Nanobody recognition of an Rrf2 family transcriptional regulator

The target is an Rrf2 family transcriptional regulator from Bacteroidota. The site is a largely helical surface rich in acidic and basic side chains, with loops that contribute a small nonpolar patch. The binder is a nanobody (VHH) that meets it with the loops CDR1, CDR2 and CDR3. All structures and binding outcomes here are computed predictions, reflecting a model's assessment of the interface rather than measurement.

Target sequence: MFSKTCKYGIRAVLFLAVNTDKNKKIGVIEIAERLEVPRHFLGKVLQVLKKEGLISSIKGPGGGFYLSKENRKANIEDIVECLDGPSLLNACVLGLPNCSDENPCPLHFQAYACRHGLQYQLRHQSIDELARKIRREEIRI

Starting nanobody: QLQLVESGGGLVQAGGSMRLSCAASRNEYLKSMGWHRQAPGKQRELVAKIRFDAIDYADSVKGRFTISRDNTKNTVYLQMNSLKVEDTAVYYCAAQTRSTRKSYWGQGTQVTVSS

Structure prediction before any mutation:
């Protein structure tokens, strides 16, 4: 469902949420190593996330990436929309154009609850809440 | 229903300053708030926007305008300094909530810069 770009973006945001704050930044090299993602690819993803206010950075010696208190108020849906676009979670499961309740594909109603359930979960849980759970329960990223 | 109420517009001489305010009707987190403007005969254009804590300015206002927000009052401000006649427009407040992708707009406030 999520693109490769989106999957790495979500993991990067959650990694930073768990391991950083305004006083503790992490550079792209360390993030790429910990997530096992090519540095150049990760760098592009991080720049898009920063532009949309989902992560923060400081340039220069002692700089790096981190999540501010405000960044942590985002939810996973914000990351998905940033990286894969606003319609990913509403897309037809068969890829047909203009799929809707009034013009359904054969699987439209069968997939409806799953799509809306996932969208609800991604929309209603903040990055801050997820980061606390990851730390408390030692959930892998 | 989210409502946005602008205030602070009016007439000002070129080189002067003016501050716009926009308050949201509900105490709900707004993931973005900002200002657009529309001059006579032109398309509406972004002036300044805050998304979470990222700020974006139109090139034409960089260094002269400053956007800020007060999350405790759900209010966004636009401080406009060194105003030019070209800044004359209707200024619209815009916001997005966390729970929908819908943009909400104010009714607009007129800013007129006289030479």

Numbering runs sequentially along each chain and follows no antibody scheme. Every mutation is in the nanobody, and each round is made on and compared with the reference, the best design so far.

Round 1. R98Y/S99G changes neighbors in CDR3. Arg98 grazes target Lys73, Asn75, Arg123 and Ser126, while the Ser99 backbone hydrogen-bonds to target Arg123. The pair is predicted to destabilize the complex greatly and is dropped. No reliable binding mode emerges. Glycine may loosen the loop, or tyrosine may fit poorly, but their effects cannot be separated.

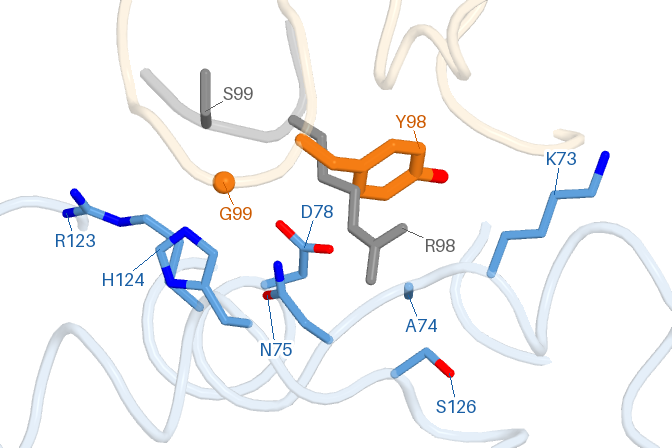
R98Y/S99G near target Lys73, Asn75 and Arg123, with old side chains in gray, new ones in orange and target residues in blue. In every panel, a dashed line is a polar contact in that particular model; the text follows the consensus of the predictions, so the two can differ.

Round 2. F52M replaces a CDR2 ring that rests against target Gly53, Leu54, Glu70, Ala74 and Asp78. Predicted affinity decreases sharply, so Phe52 stays. The variant cannot be placed with confidence. Since methionine is also hydrophobic, the patch probably needs the broad, rigid face of a ring as well as nonpolar character.

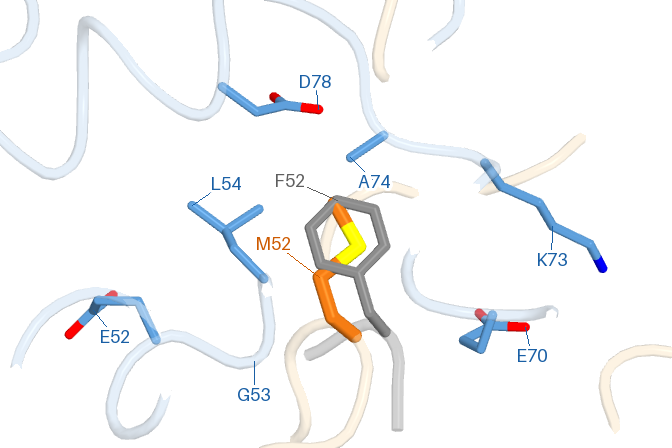
F52M with target Gly53, Leu54, Glu70, Ala74 and Asp78.

Round 3. R101Y alters a CDR3 arginine that lies against target Glu81 and Pro86 and forms a salt bridge with the former. The mutation is predicted to be neutral, and the reference stands. Tyr101 contacts target Pro86 and hydrogen-bonds to its backbone, while nanobody Arg51 gains a salt bridge to target Glu81. These gains may offset the lost ion pair.

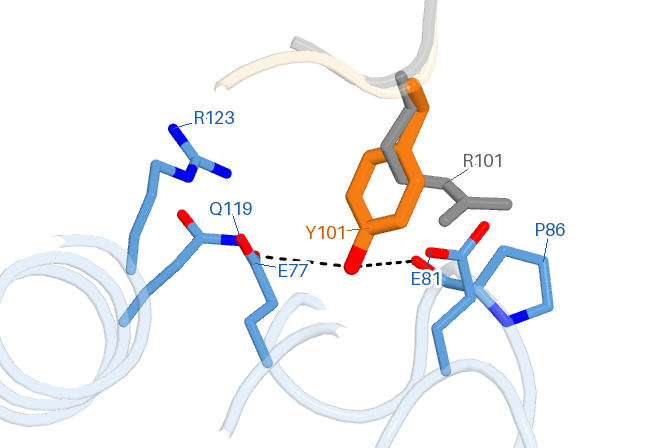
R101Y with target Glu77, Glu81, Pro86 and Arg123.

Round 4. R51Y exchanges the CDR2 arginine that leans on target Glu52 and pairs with its charge. This is predicted to be severely damaging, and Arg51 is retained. The modelled orientation becomes uncertain. Tyrosine can donate a hydrogen bond but carries no positive charge, which this acidic part of the site appears to need.

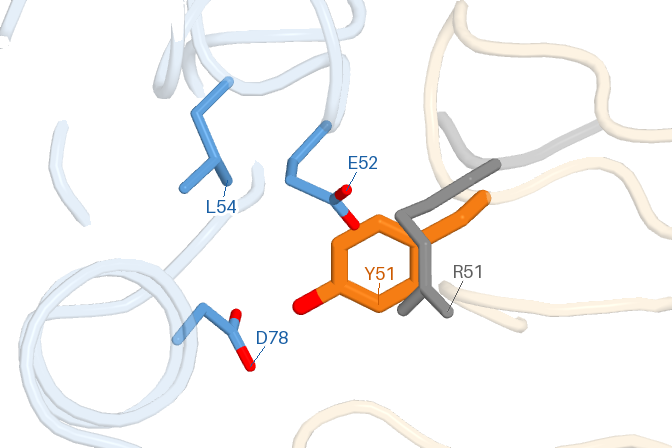
R51Y with target Glu52, Leu54 and Asp78.

Round 5. R51L/R98Y changes both the arginine paired with target Glu52 and the one that brushes target Lys73, Asn75, Arg123 and Ser126. The combination is predicted to diminish binding greatly and is set aside. There is no dependable structure to inspect. Losing the charge at position 51 could suffice, as round 4 suggests, although Tyr98 may contribute.

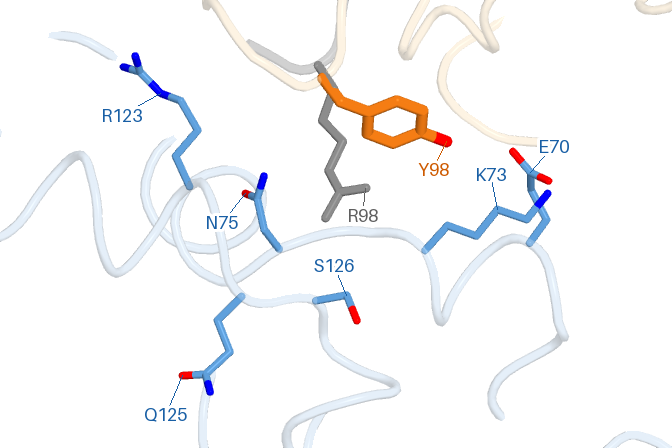
The R98Y mutation of this pair, with target Lys73, Asn75, Arg123 and Ser126.

Round 6. S99G/R101Y alters the serine whose backbone bonds to target Arg123 and the arginine beside target Glu81 and Pro86. A large decrease in predicted affinity follows, and neither mutation is kept. The nanobody has no well-defined placement. Because R101Y alone is predicted to be neutral, suspicion falls on Gly99, alone or in combination. Its flexibility may make the loop costlier to hold in shape.

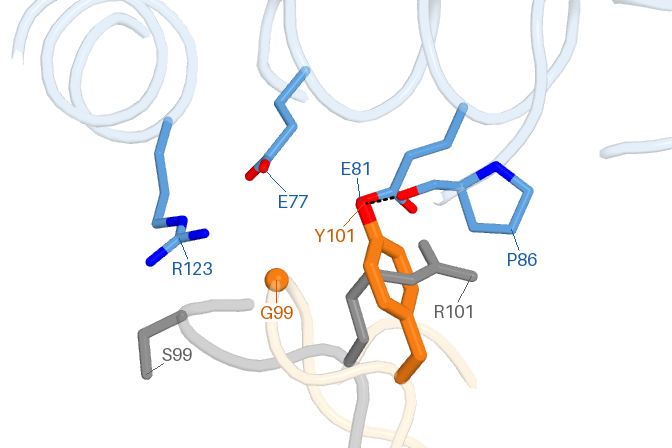
S99G/R101Y with target Glu77, Glu81, Pro86 and Arg123.

Round 7. Y29D replaces the CDR1 tyrosine that hydrogen-bonds to target Glu70 and lies against both that residue and Lys73. The change is predicted to be deleterious, so Tyr29 remains. New contacts cannot be assigned reliably. Aspartate removes the ring and would bring negative charge toward a glutamate, and either could be costly.

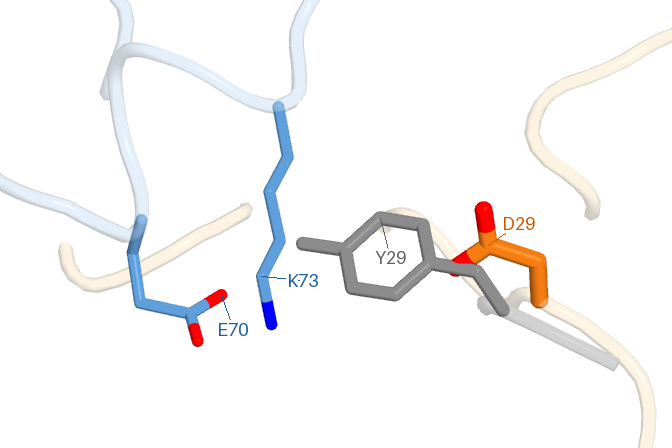
Y29D with target Glu70 and Lys73.

Round 8. D56N converts a CDR2 aspartate with no persistent target contact into its amide. The mutation is predicted to boost binding, and this variant becomes the reference. Asn56 hydrogen-bonds to the backbone of target Lys51. An amide can donate a hydrogen bond where a carboxylate cannot, and shedding negative charge near an acidic surface may also help.

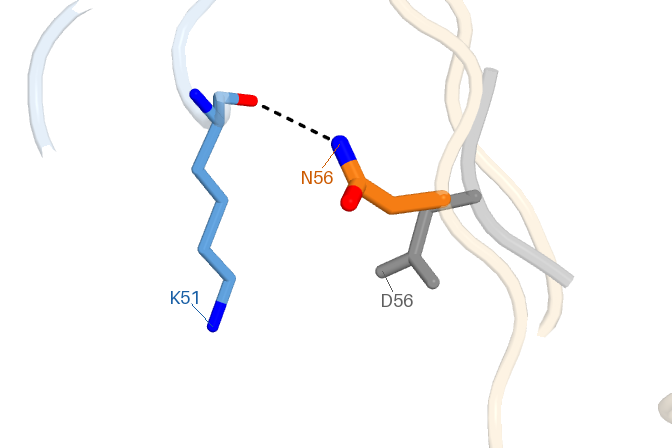
D56N with target Lys51.

Round 9. Y29V puts a short, branched side chain in place of the tyrosine, which now bonds to target Glu70 and rests on target Lys73. It is predicted to destabilize the complex severely and is not adopted. Val29 makes no lasting contact, although nanobody Arg51 regains a salt bridge to target Glu52 that the current reference lacks. Valine is probably too short to stand in for the ring.

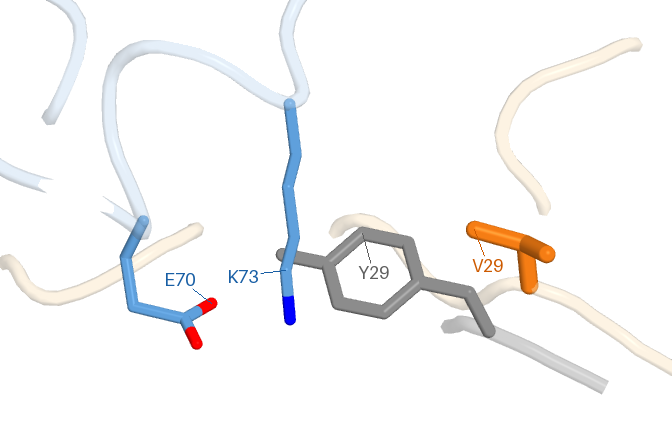
Y29V with target Glu70 and Lys73.

Round 10. R98Q/S99E returns to CDR3, where Arg98 only skims target Lys73, Asn75 and Arg123, and Ser99 lightly touches the last of these. Predicted affinity increases, and both mutations enter the reference. Gln98 hydrogen-bonds to target Asp78 and the backbone of target Lys73, whereas Glu99 merely grazes target Arg123 and His124. Nanobody Arg51 also recovers its salt bridge to target Glu52. The glutamine bonds offer a plausible explanation, as does a less positive loop beside basic target residues, but neither mutation is tested alone.

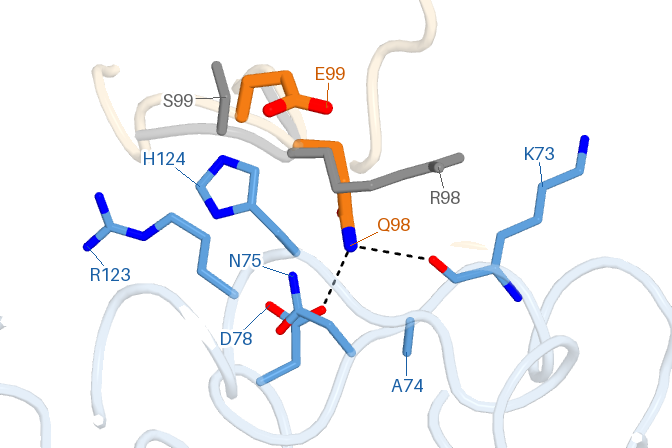
R98Q/S99E with target Lys73, Asp78, Arg123 and His124.

Round 11. K31V/E99D replaces the CDR1 lysine that forms a salt bridge with target Asp78 and shortens the glutamate that skims target Arg123 and His124. Together they are predicted to diminish binding, leaving the reference unchanged. Val31 has no stable partner, and Asp99 makes only glancing contact with target Arg123. The lost salt bridge is the likelier cause, though the shorter acid may share responsibility.

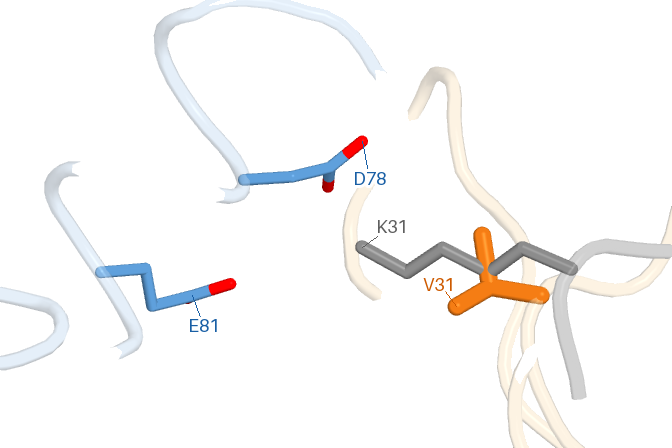
The K31V mutation of this pair, with target Asp78 and Glu81.

Round 12. Y29H/R101H introduces histidine into CDR1 and CDR3. Tyr29 contacts target Glu70 and Lys73, while Arg101 now lies against target Glu81, close to the like charge of target Arg123. The pair is predicted to be damaging and is discarded. His29 still rests on target Lys73 but lacks the bond to Glu70. His101 hydrogen-bonds to target Glu77 and packs against it and Arg123. The smaller ring at position 29 may be at fault, but these contacts do not clearly explain the loss.

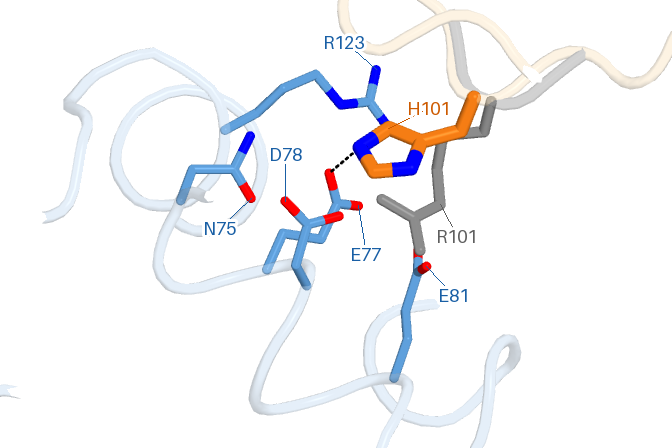
The R101H mutation of this pair, with target Glu77, Glu81 and Arg123.

Round 13. D53H changes the CDR2 aspartate that hydrogen-bonds to target Ser68 and Asn71 and sits against target Glu70. The substitution is predicted to be strongly deleterious, so Asp53 stays. No trustworthy arrangement of the complex results. A compact carboxylate suits hydroxyl and amide donors, and the bulkier imidazole probably cannot reproduce that geometry.

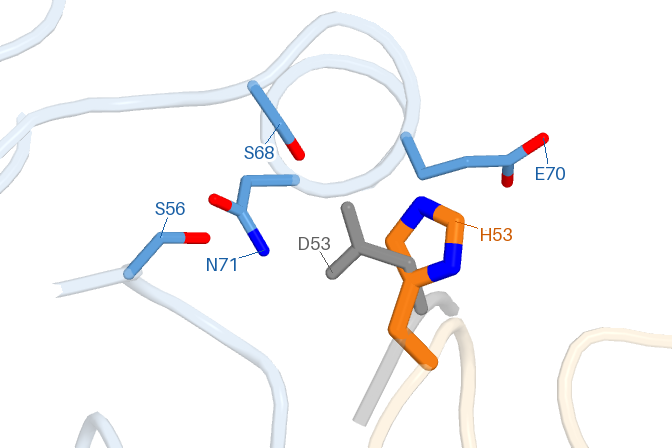
D53H with target Ser56, Ser68, Glu70 and Asn71.

Round 14. R101N places a small, neutral amide where arginine touches target Glu81 and approaches target Arg123. This is predicted to be advantageous, and Asn101 joins the reference. It hydrogen-bonds to target Glu77 and Glu81 and packs against target Arg123. It seems to engage the acids without repelling the neighboring base. Tyrosine also removes the charge, in an earlier reference, with no predicted gain, so the amide's fit probably matters too.

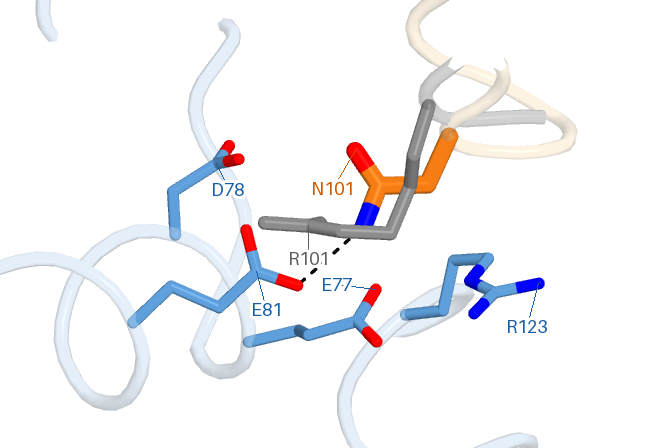
R101N with target Glu77, Glu81 and Arg123.

Round 15. N56T replaces the asparagine that now hydrogen-bonds to both the backbone and the side chain of target Lys51. Threonine is predicted to be tolerated, with essentially no change, and the reference keeps Asn56. Thr56 makes only faint contact with that lysine. The predicted benefit in round 8 may therefore owe more to removing aspartate's charge than to a particular hydrogen bond.

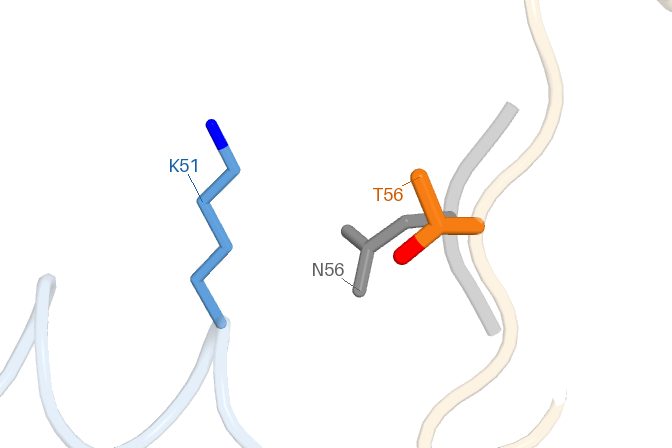
N56T with target Lys51.

Round 16. R51E reverses the charge of an arginine that now forms salt bridges with target Glu52 and Asp78 and bonds to the backbone of the former. Predicted affinity decreases steeply, and the mutation is rejected. The variant has no credible binding geometry. Repulsion between carboxylates is a likely factor, although the results with tyrosine and leucine suggest that losing arginine is costly in itself.

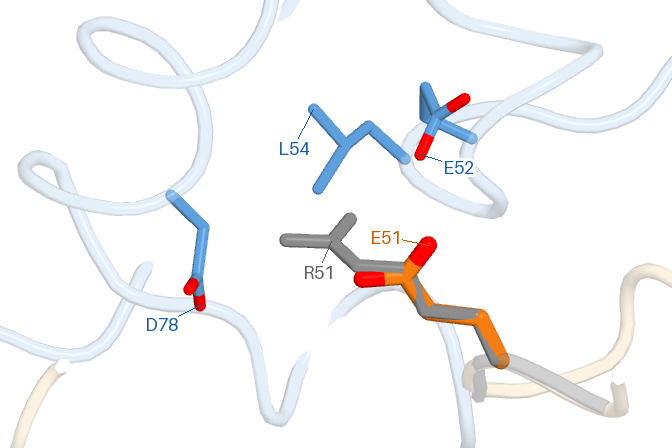
R51E laid onto the earlier design's pose, with target Glu52, Leu54 and Asp78.

Round 17. Y29F removes the hydroxyl from the tyrosine that bonds to target Glu70 and lies on target Lys73. Predicted affinity is about the same, and Tyr29 remains in the reference. Phe29 loses the hydrogen bond but preserves the packing. Taken with the aspartate and valine variants, this suggests that the ring against the lysine matters more than the hydroxyl.

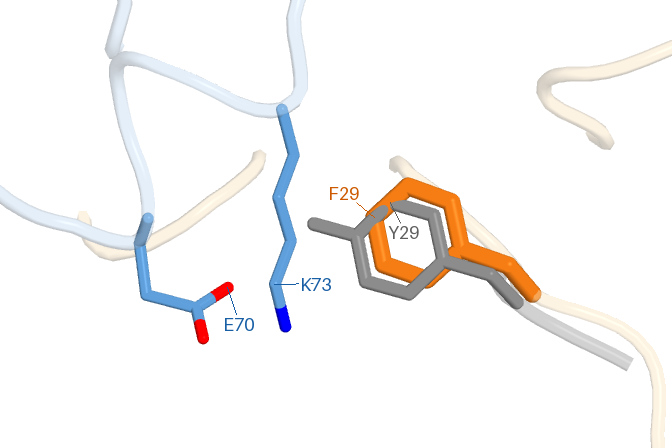
Y29F with target Glu70 and Lys73.

The best design overall is the reference established in round 14, which carries D56N/R98Q/S99E/R101N. It is predicted to bind far better than the starting nanobody, and its interface is modelled with moderate confidence.

Final nanobody: QLQLVESGGGLVQAGGSMRLSCAASRNEYLKSMGWHRQAPGKQRELVAKIRFDAINYADSVKGRFTISRDNTKNTVYLQMNSLKVEDTAVYYCAAQTQETNKSYWGQGTQVTVSS

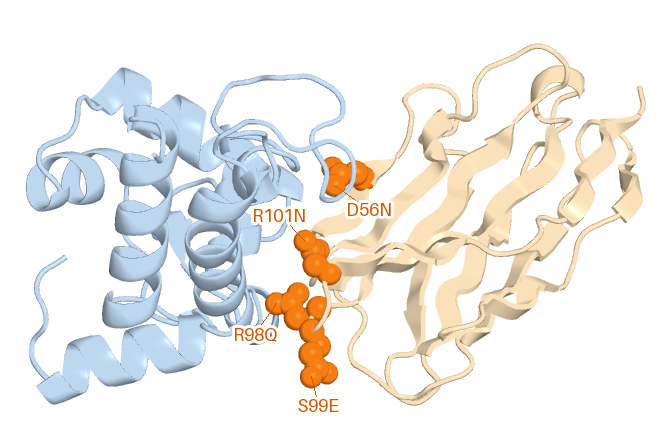
The whole final complex, with the target in pale blue, the nanobody in pale orange and the side chains that differ from the start as orange spheres.

The predictions favor a binder anchored through CDR2. Arg51 supplies positive charge to target Glu52 and Asp78, Phe52 lays an aromatic ring over target Gly53, Leu54 and Ala74, and Asp53 offers a small acceptor to target Ser68 and Asn71. In the final model, nanobody Lys49 also pairs with target Glu52. In CDR1, the preference is for tyrosine or phenylalanine at position 29, against target Lys73, and probably for lysine at position 31, opposite target Asp78.

Around these anchors, the predictions favor mostly neutral polar side chains: asparagine or threonine at position 56, asparagine at position 101 where the target's acids adjoin its Arg123, and glutamine at position 98 together with glutamate at position 99. They argue against replacing the CDR2 anchors, against small side chains at position 29, against aspartate at position 56 and, less directly, against glycine at position 99. On this mixed surface, charge appears most useful where it has a well-placed partner, while an amide seems better suited where acidic and basic groups lie side by side.